Varying an antibody Fv against a CoA-binding domain

The target is a CoA-binding domain-containing protein from Bacillota.

Target sequence: MDYVEEALKRKVWAVVGATDTKEKFGYKIYKNLKLSGYTVYPVNPHYQSVDGDICYESLLKLPVLPEVVDMVVSPKIGDKFVEEAAKLGVDIIWFQPGAESEELVNKAKNLGLNVVYNTCVMIESDKRK

Starting Fv, numbered sequentially along each chain: VH: QVQLVQSGAEVKKPGSSVKVSCKASGGNFRISGIHWVRQAPGQGLEWMGGILPLLGSTDYNQRFKGRVTITADESTSTAYMELSSLRSEDTAVYYCARAISEFIDGLGLDYWGQGTLVTVSS VL: DIVMTQTPLSLSVTPGQPASISCRSSQSKPNSNEPITVHWYLQKPGQSPQLLIYFVSDRASGVPDRFSGSGSGTDFTLKISRVEAEDVGVYYCMQSLQLPLTFGQGTKLEIK

Computed backbone of the complex, before any changes:
């Protein structure tokens, strides 16, 4: 599906599972998106800050509506955040590899979210530079 | 359904090297973390390193850096661990193990190979 | 490196009785509220390790509900509510918060 292109054209992103641990992909993805020029908000209830930025405990606490939510958490953890994204009317949800399950992808689609999965945002962004 | 099948036992002399293979079937090899863990006779488990095949990125335990090389071949869904400059203390069972996705924290090593005994003796 | 210390190192249990194994991590990473991510493995005699519990408390597929994990901060526990003969083996905890990944020394469980 072509939502990859649509997601990369948006400007405001949230990364669910962003961390301040530099060897983890939650950090690498968050940092990569910021350096690519997106406005990016980290969401992780275990952190007060990520890469020097205020970190939010939920999507509902963000100061703006994200257009794309990037999921870097297990399907079990991600379930609540899919519900939050749907409640907010988020345009696109992107599950990083392993963040999806058949059940969770179907739930997101049934809630009206446009879904991307089975590909990494860093790889897809690099292909288009 | 996911299986990790390792190459057979090897007997090696000190100073040589060994390369152990780990063929994965089922699951998604490209995004998996393939990790290597060894167990000396009567001892516990020691992590050696791992690879994310999709990016080719590797991490090594500092205790082995310089002697261990981990690679992956996506076309055959096979990871390899090569340990060089073998010593008698390297006699152990070498396991490969999978994290379902290296992108996601907290998933553990959910499938393990059968183990490969490497015996280093003069 | 994060050191994982298991207690006890050996446990002899009458069938049907509960068992409890503790795993304590060395000092956690400064400047992070992120909890230590701990996993539990069972290595039955002559077998490869198998995942029992991941992410502190989640049971792996096919693991009986008599196994449970708990903990927070630096202290983690694996409990078996009723030990059965098939539970014999060595139990290992492992942390995956940071590299290198590290295991506890192991706890050997035997039947009395």
């Amino acid at each position: 599906m072509d939502y990859v292109e649509e997601a990369l054209k948006r400007k405001v992103w949230a990364v669910v599972g962003a961390t301040d641990t530099k060897e983890k992909f939650g950090y690498k993805i968050y940092k990569n998106l910021k350096l690519s020029g997106y406005t990016v908000y980290p969401v992780n209830p275990h952190y007060q800050s990520v890469d020097g930025d205020i970190c939010y405990e939920s999507l509902l606490k963000l100061p703006v509506l994200p257009e794309v939510v990037d999921m870097v958490v297990s399907p079990k953890i991600g379930d609540k955040f899919v519900e939050e994204a749907a409640k907010l009317g988020v345009d696109i949800i992107w599950f990083q590899p392993g963040a999806e399950s058949e059940e969770l992808v179907n739930k997101a689609k049934n809630l009206g979210l446009n879904v991307v999965y089975n590909t990494c945002v860093m790889i897809e962004s690099d292909k288009r530079k | 359904q996911v299986q990790l099948v390792q190459s057979g036992a090897e007997v090696k002399k000190p100073g040589s090297s060994v390369k152990v293979s780990c063929k994965a079937s089922g699951g998604n090899f490209r995004i998996s973390g393939i990790h290597w863990v060894r167990q000396a006779p009567g001892q516990g488990l020691e992590w050696m390193g791992g690879i994310l095949p999709l990016l080719g990125s590797t991490d090594y335990n500092q205790r082995f850096k310089g002697r261990v090389t981990i690679t992956a071949d996506e076309s055959t869904s096979t990871a390899y661990m090569e340990l060089s400059s073998l010593r008698s203390e390297d006699t152990a069972v070498y396991y490969c193990a999978r994290a379902i996705s290296e992108f996601i924290d907290g998933l553990g090593l959910d499938y393990w190979g059968q183990g490969t005994l490497v015996t280093v003796s003069s | 490196d994060i050191v994982m210390t298991q207690t006890p190192l050996s446990l002899s249990v009458t069938p049907g009785q509960p068992a409890s194994i503790s795993c304590r991590s060395s000092q956690s990473k400064p400047n992070s509220n992120e909890p230590i991510t701990v996993h539990w493995y069972l290595q039955k005699p002559g077998q490869s390790p198998q995942l029992l519990i991941y992410f502190v408390s989640d049971r792996a597929s096919g693991v009986p509900d008599r196994f449970s994990g708990s903990g927070s901060g630096t202290d983690f526990t694996l409990k078996i509510s009723r030990v059965e003969a098939e539970d014999v083996g060595v139990y290992y905890c492992m942390q995956s918060l940071q590299l290198p990944l590290t295991f506890g020394q192991g706890t050997k469980l035997e039947i009395k």

All structures and binding effects here are model predictions, not experimental findings.

We begin with VH Ser101Asn/Ile104Phe plus VL Leu97Ile. VH Ser101 hydrogen-bonds to the backbone of target Pro97, and VH Ile104 rests against target Val72, Val73, Ser74, Gly98 and Ala99. Prediction places this variant far below the starting Fv, which remains the working design. No reliable pose emerges, so crowding by the phenylalanine ring is only a possibility.

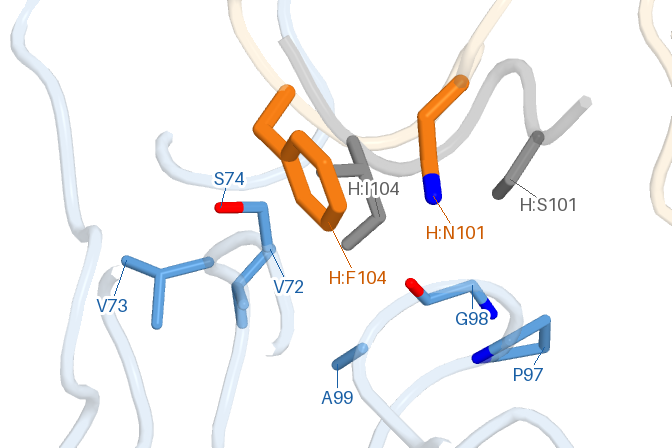
VH Ser101Asn/Ile104Phe near target Val72 to Ser74 and Pro97 to Ala99, with old side chains gray, new ones orange and target residues blue. Dashes in these pictures mark polar contacts in a single prediction; some don't hold up in repeat predictions, and the text doesn't count them.

Next, VH Ile104Val shortens that same CDR-H3 side chain, while VL Asn33Gly removes one that grazes target His46. Predicted binding holds roughly steady, and neither substitution is kept. Valine reaches the same target residues, suggesting that isoleucine's extra carbon is dispensable.

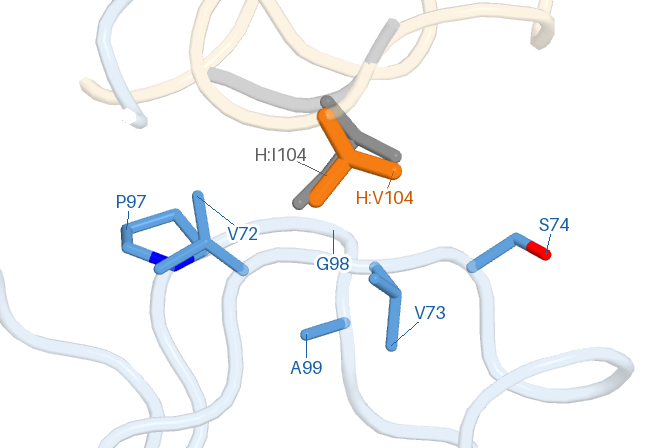
VH Ile104Val between target Val72 to Ser74 and Pro97 to Ala99.

VH Leu55Phe/Ile104Val plus VL Lys29Leu also alters a CDR-H2 leucine lying on target Phe25 and Ile123, and a lysine with no lasting contact. Versus the working design, this is predicted to be the weaker binder. Both VH positions keep their partners, but the pose shifts, and the contacts do not explain the loss.

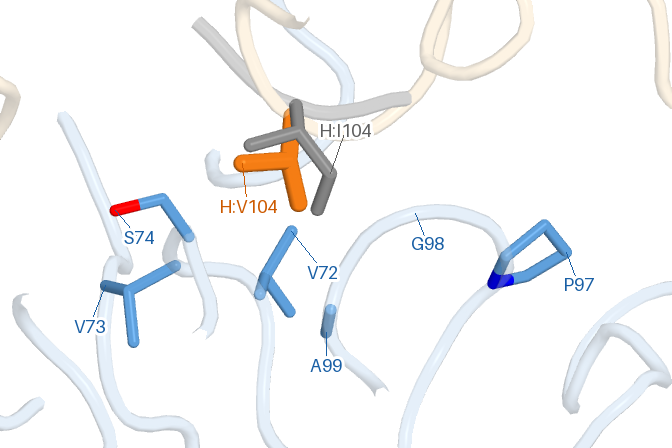
VH Ile104Val with target Val72 to Ser74 and Pro97 to Ala99.

VH Gly33Arg/Leu54Ala/Leu55Val replaces a glycine without a steady partner and two leucines that cover target Ile123. In the model, this variant seems to bind far less strongly. VH Ala54 still meets target Ile123, but VH Val55 only brushes it and loses target Phe25, which VH Glu102 now contacts. The arginine finds no partner. Reduced coverage of these hydrophobic helix residues is a plausible cause.

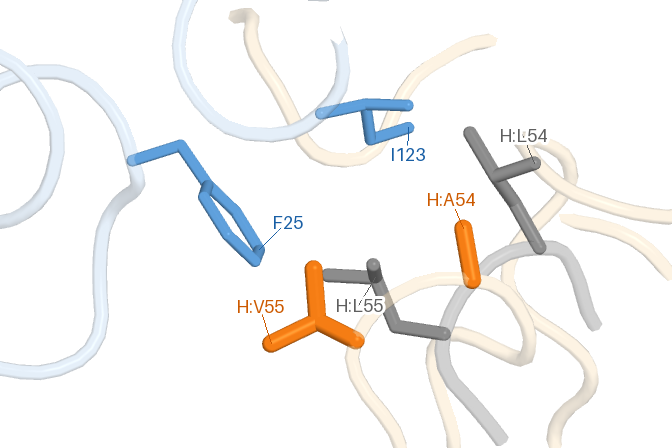
VH Leu54Ala/Leu55Val beside target Phe25 and Ile123.

Now take VH Phe103Ile/Ile104Val plus VL Leu99Phe. VH Phe103 lies against target Phe25, Pro97 and Cys120, while VL Leu99 has no stable contact. The computed hold on the target is stronger, and this becomes the working design. VL Phe99 now leans on target Glu23, although VH Ile103 gives up target Cys120, VH Val104 gives up target Ser74, and VH Ser101 loses its hydrogen bond. The added CDR-L3 packing may outweigh these losses, but its effect is not isolated.

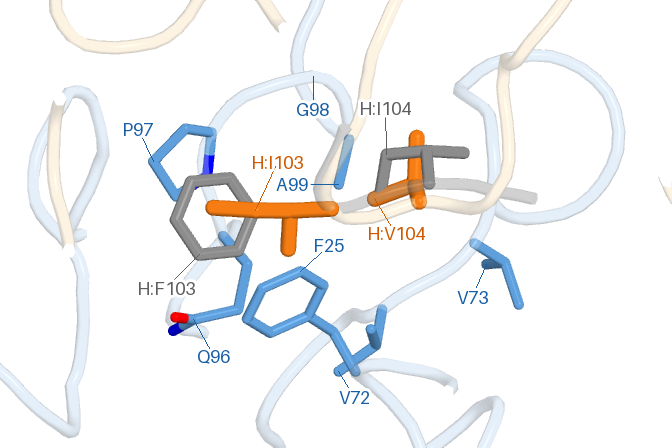
VH Phe103Ile/Ile104Val among target Phe25, Val72, Val73 and Gln96 to Ala99.

VL Lys29Tyr/Leu97Glu/Phe99Asn changes residues that respectively skim target Thr21, form a backbone hydrogen bond with target Lys24, and cover target Glu23. The model puts it far below the working design. All three contacts vanish and the pose moves, separating VH Leu55 from target Ile123. VH Ser101 and Ile103 gain contacts, apparently too little to replace the CDR-L3 foothold.

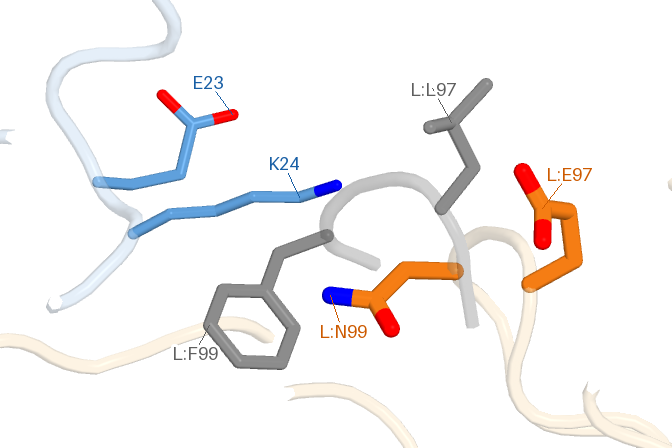
VL Leu97Glu/Phe99Asn near target Glu23 and Lys24.

VH Asp105Tyr plus VL Phe99Leu replaces the salt-bridge partner of target Lys24 and the ring on target Glu23. Predicted binding worsens sharply, with no dependable pose. Tyrosine cannot supply the negative charge that complements lysine, a likely cost, though the lost VL ring may also matter.

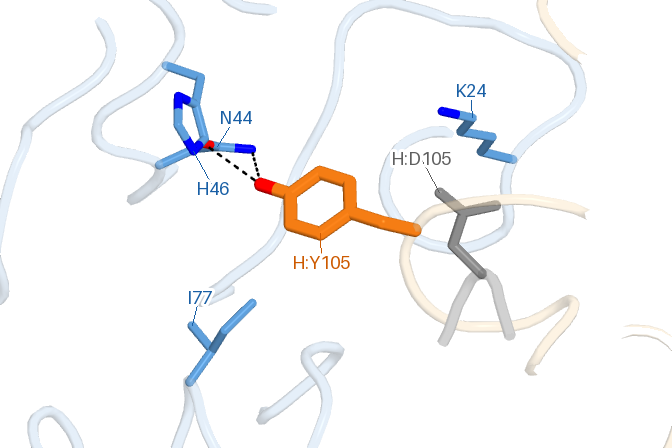
VH Asp105Tyr with target Lys24, Asn44, His46 and Ile77.

VH Ile31Thr/Ile103Phe/Val104Leu alters two isoleucines touching target Pro97 and the valine lodged beside them. Compared with the working design, this is expected to be the weaker binder. VH Thr31 keeps its contact and VH Phe103 regains target Cys120, while VH Leu104 trades target Ala99 for Ser74. VL Glu34 loses its hydrogen bond to target Tyr47, and VL Phe99 leaves target Glu23. A bulkier CDR-H3 may therefore seat VL less well.

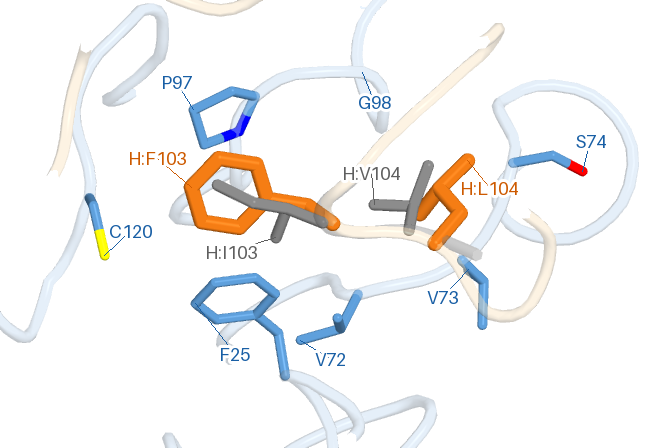
VH Ile103Phe/Val104Leu among target Phe25, Val72 to Ser74, Pro97, Gly98 and Cys120.

VH Ile103Gly plus VL Lys29Thr changes the side chain spanning target Phe25 and Pro97 and the one skimming target Thr21. The modelled variant appears to bind much less strongly. Its pose is uncertain, but glycine presumably leaves hydrophobic surface uncovered and loosens the loop.

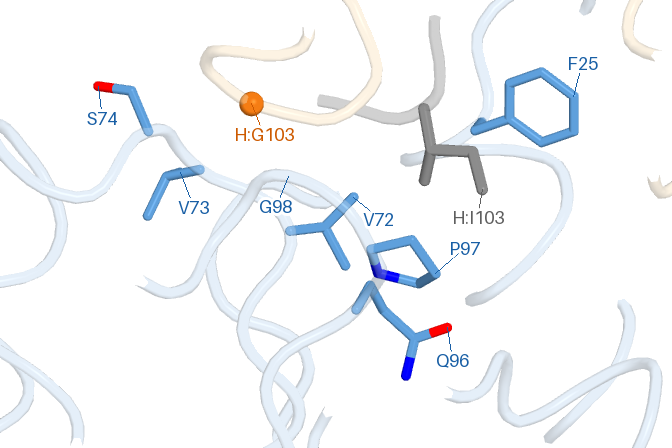
VH Ile103Gly overlaid on the earlier design's pose, near target Phe25, Val72 to Ser74 and Gln96 to Gly98.

VH Leu55Phe plus VL Asn33Gly revisits the leucine on target Phe25 and Ile123 and the asparagine now resting on target His46. The predicted hold is stronger, and both substitutions enter the working design. The glycine hardly reaches the histidine, but VH Phe55 adds target Cys120 and Met122 to its partners. A broad ring plausibly suits these sulfur-containing side chains. It reached neither in its earlier, weaker variant, so context seems to matter.

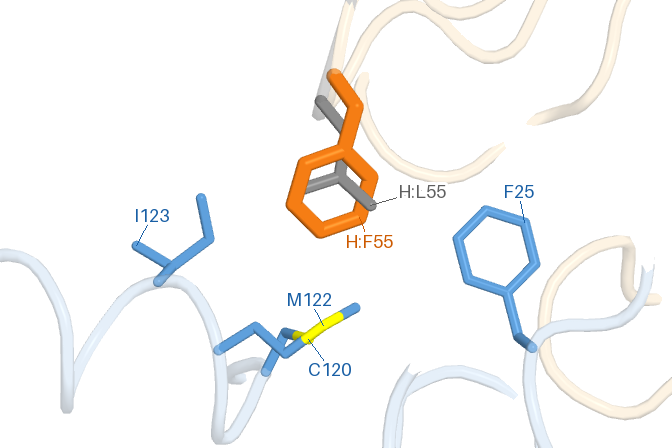
VH Leu55Phe against target Phe25, Cys120, Met122 and Ile123.

VH Leu52Val/Phe55His plus VL Ser96Thr changes that ring, a leucine on target Phe25 and a serine grazing target Lys24. Computation ranks it far below the working design. The valine and threonine preserve their contacts, but VH His55 retains only target Phe25. A smaller, more polar ring probably suits this patch poorly, though the valine may share the cost.

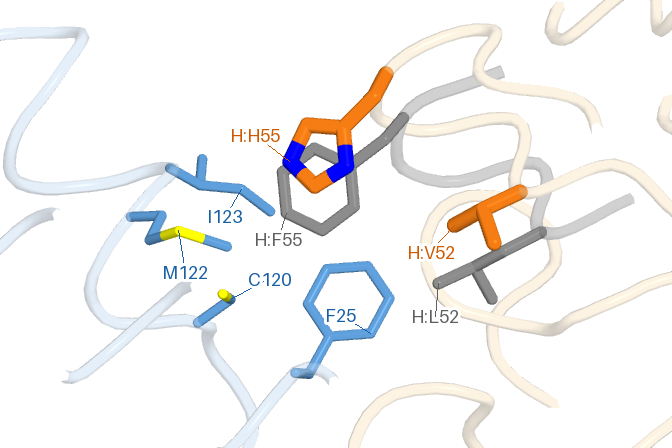
VH Leu52Val/Phe55His beside target Phe25, Cys120, Met122 and Ile123.

VH Leu52Val/Ser57Thr plus VL Leu97Ile alters two neighbours of target Phe25 and the leucine with a backbone hydrogen bond to target Lys24. Computed binding worsens greatly. That bond disappears, VH Thr57 brushes target Lys28, and VH Val52 stays on target Phe25. All three new residues branch close to the backbone, which may distort their loops. As in the previous variant, added contacts at VH Ser101 and Ile103 do not compensate.

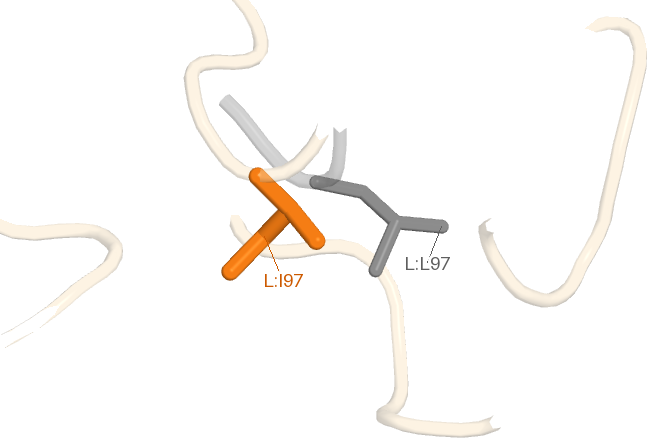
VL Leu97Ile, with the old binder overlaid on the new pose and no target residue near enough to draw.

VH Ile103Leu plus VL Glu34Arg/Leu97Lys replaces the isoleucine on target Phe25 and Pro97, the glutamate on target Tyr47 and the leucine at target Lys24. Against the working design, this is predicted to be a far weaker binder. No trustworthy pose results, though two new positive charges might be repelled by target Lys24.

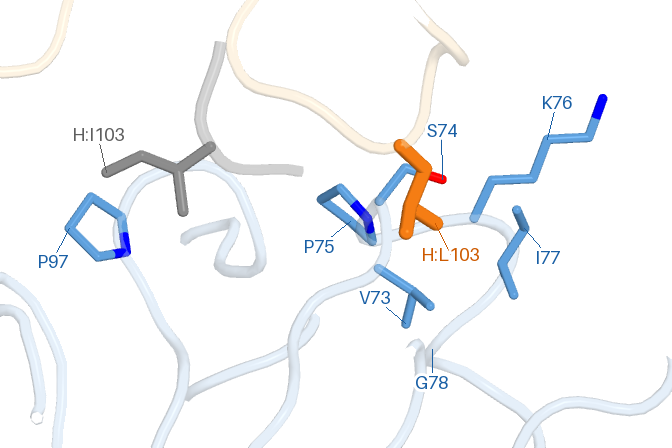
VH Ile103Leu overlaid on the earlier design's pose, near target Val73 to Gly78 and Pro97.

In VH Ile100Glu/Glu102Tyr plus VL Gln98Leu, only VH Glu102 starts with even a slight contact, to target Phe25. The model suggests that this variant binds more strongly, and all three substitutions are kept. VH Tyr102 settles against target Phe25, VL Leu98 grazes target Thr21, and VH Glu100 has no steady partner. VH Ser101 recovers its hydrogen bond, VH Val104 regains target Ser74, and VL Glu34 hydrogen-bonds to target Thr19. Aromatic packing is a likely contributor, although untested alone.

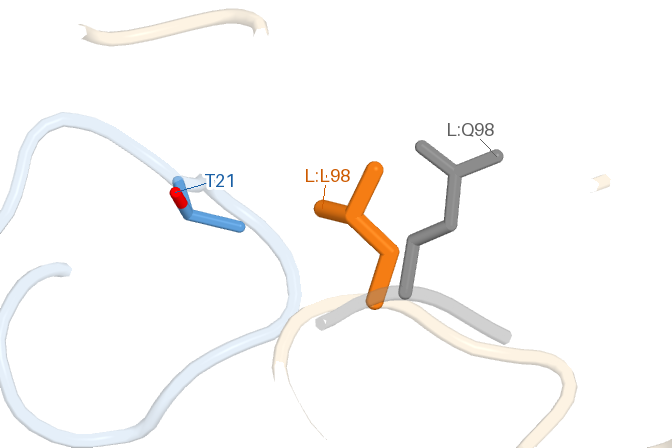
VL Gln98Leu beside target Thr21.

This variant is the best overall, predicted to bind far better than the start. It carries VH Leu55Phe/Ile100Glu/Glu102Tyr/Phe103Ile/Ile104Val and VL Asn33Gly/Gln98Leu/Leu99Phe.

Final Fv: VH: QVQLVQSGAEVKKPGSSVKVSCKASGGNFRISGIHWVRQAPGQGLEWMGGILPLFGSTDYNQRFKGRVTITADESTSTAYMELSSLRSEDTAVYYCARAESYIVDGLGLDYWGQGTLVTVSS VL: DIVMTQTPLSLSVTPGQPASISCRSSQSKPNSGEPITVHWYLQKPGQSPQLLIYFVSDRASGVPDRFSGSGSGTDFTLKISRVEAEDVGVYYCMQSLLFPLTFGQGTKLEIK

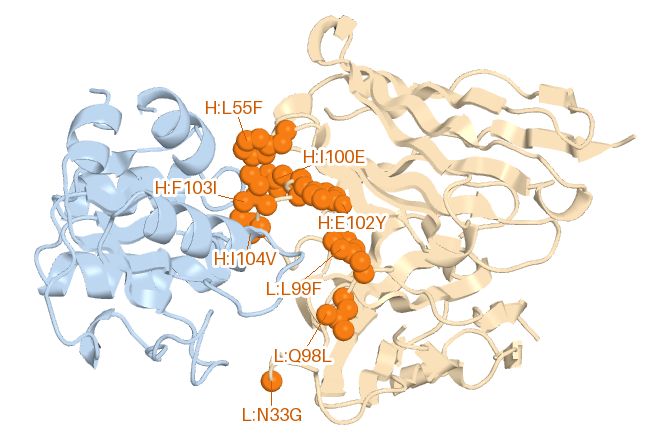
The final complex, with the target pale blue, the binder pale orange and side chains that differ from the start as orange spheres.

The predictions favor broad hydrophobic coverage of target Phe25, Cys120, Met122 and Ile123, supplied by leucines at VH 52 and 54 and aromatic rings at VH 55 and 102. Around target Pro97 and Val72, they favor compact aliphatic residues, VH Ile103 and Val104, flanked by VH Ile31 and Ser101. The favored designs also place VL Phe99 on target Glu23, keep VL Glu34 at target Tyr47, and pair the acidic VH Asp105 and VL Asp58 with target Lys24 and Lys76.

Because substitutions were tested in groups, individual warnings are tentative. The predictions argue against smaller or more polar residues in the CDR-H2 patch, glycine at VH 103, leucine or phenylalanine at VH 104, losing the charge at VH 105, and replacing VL Leu97.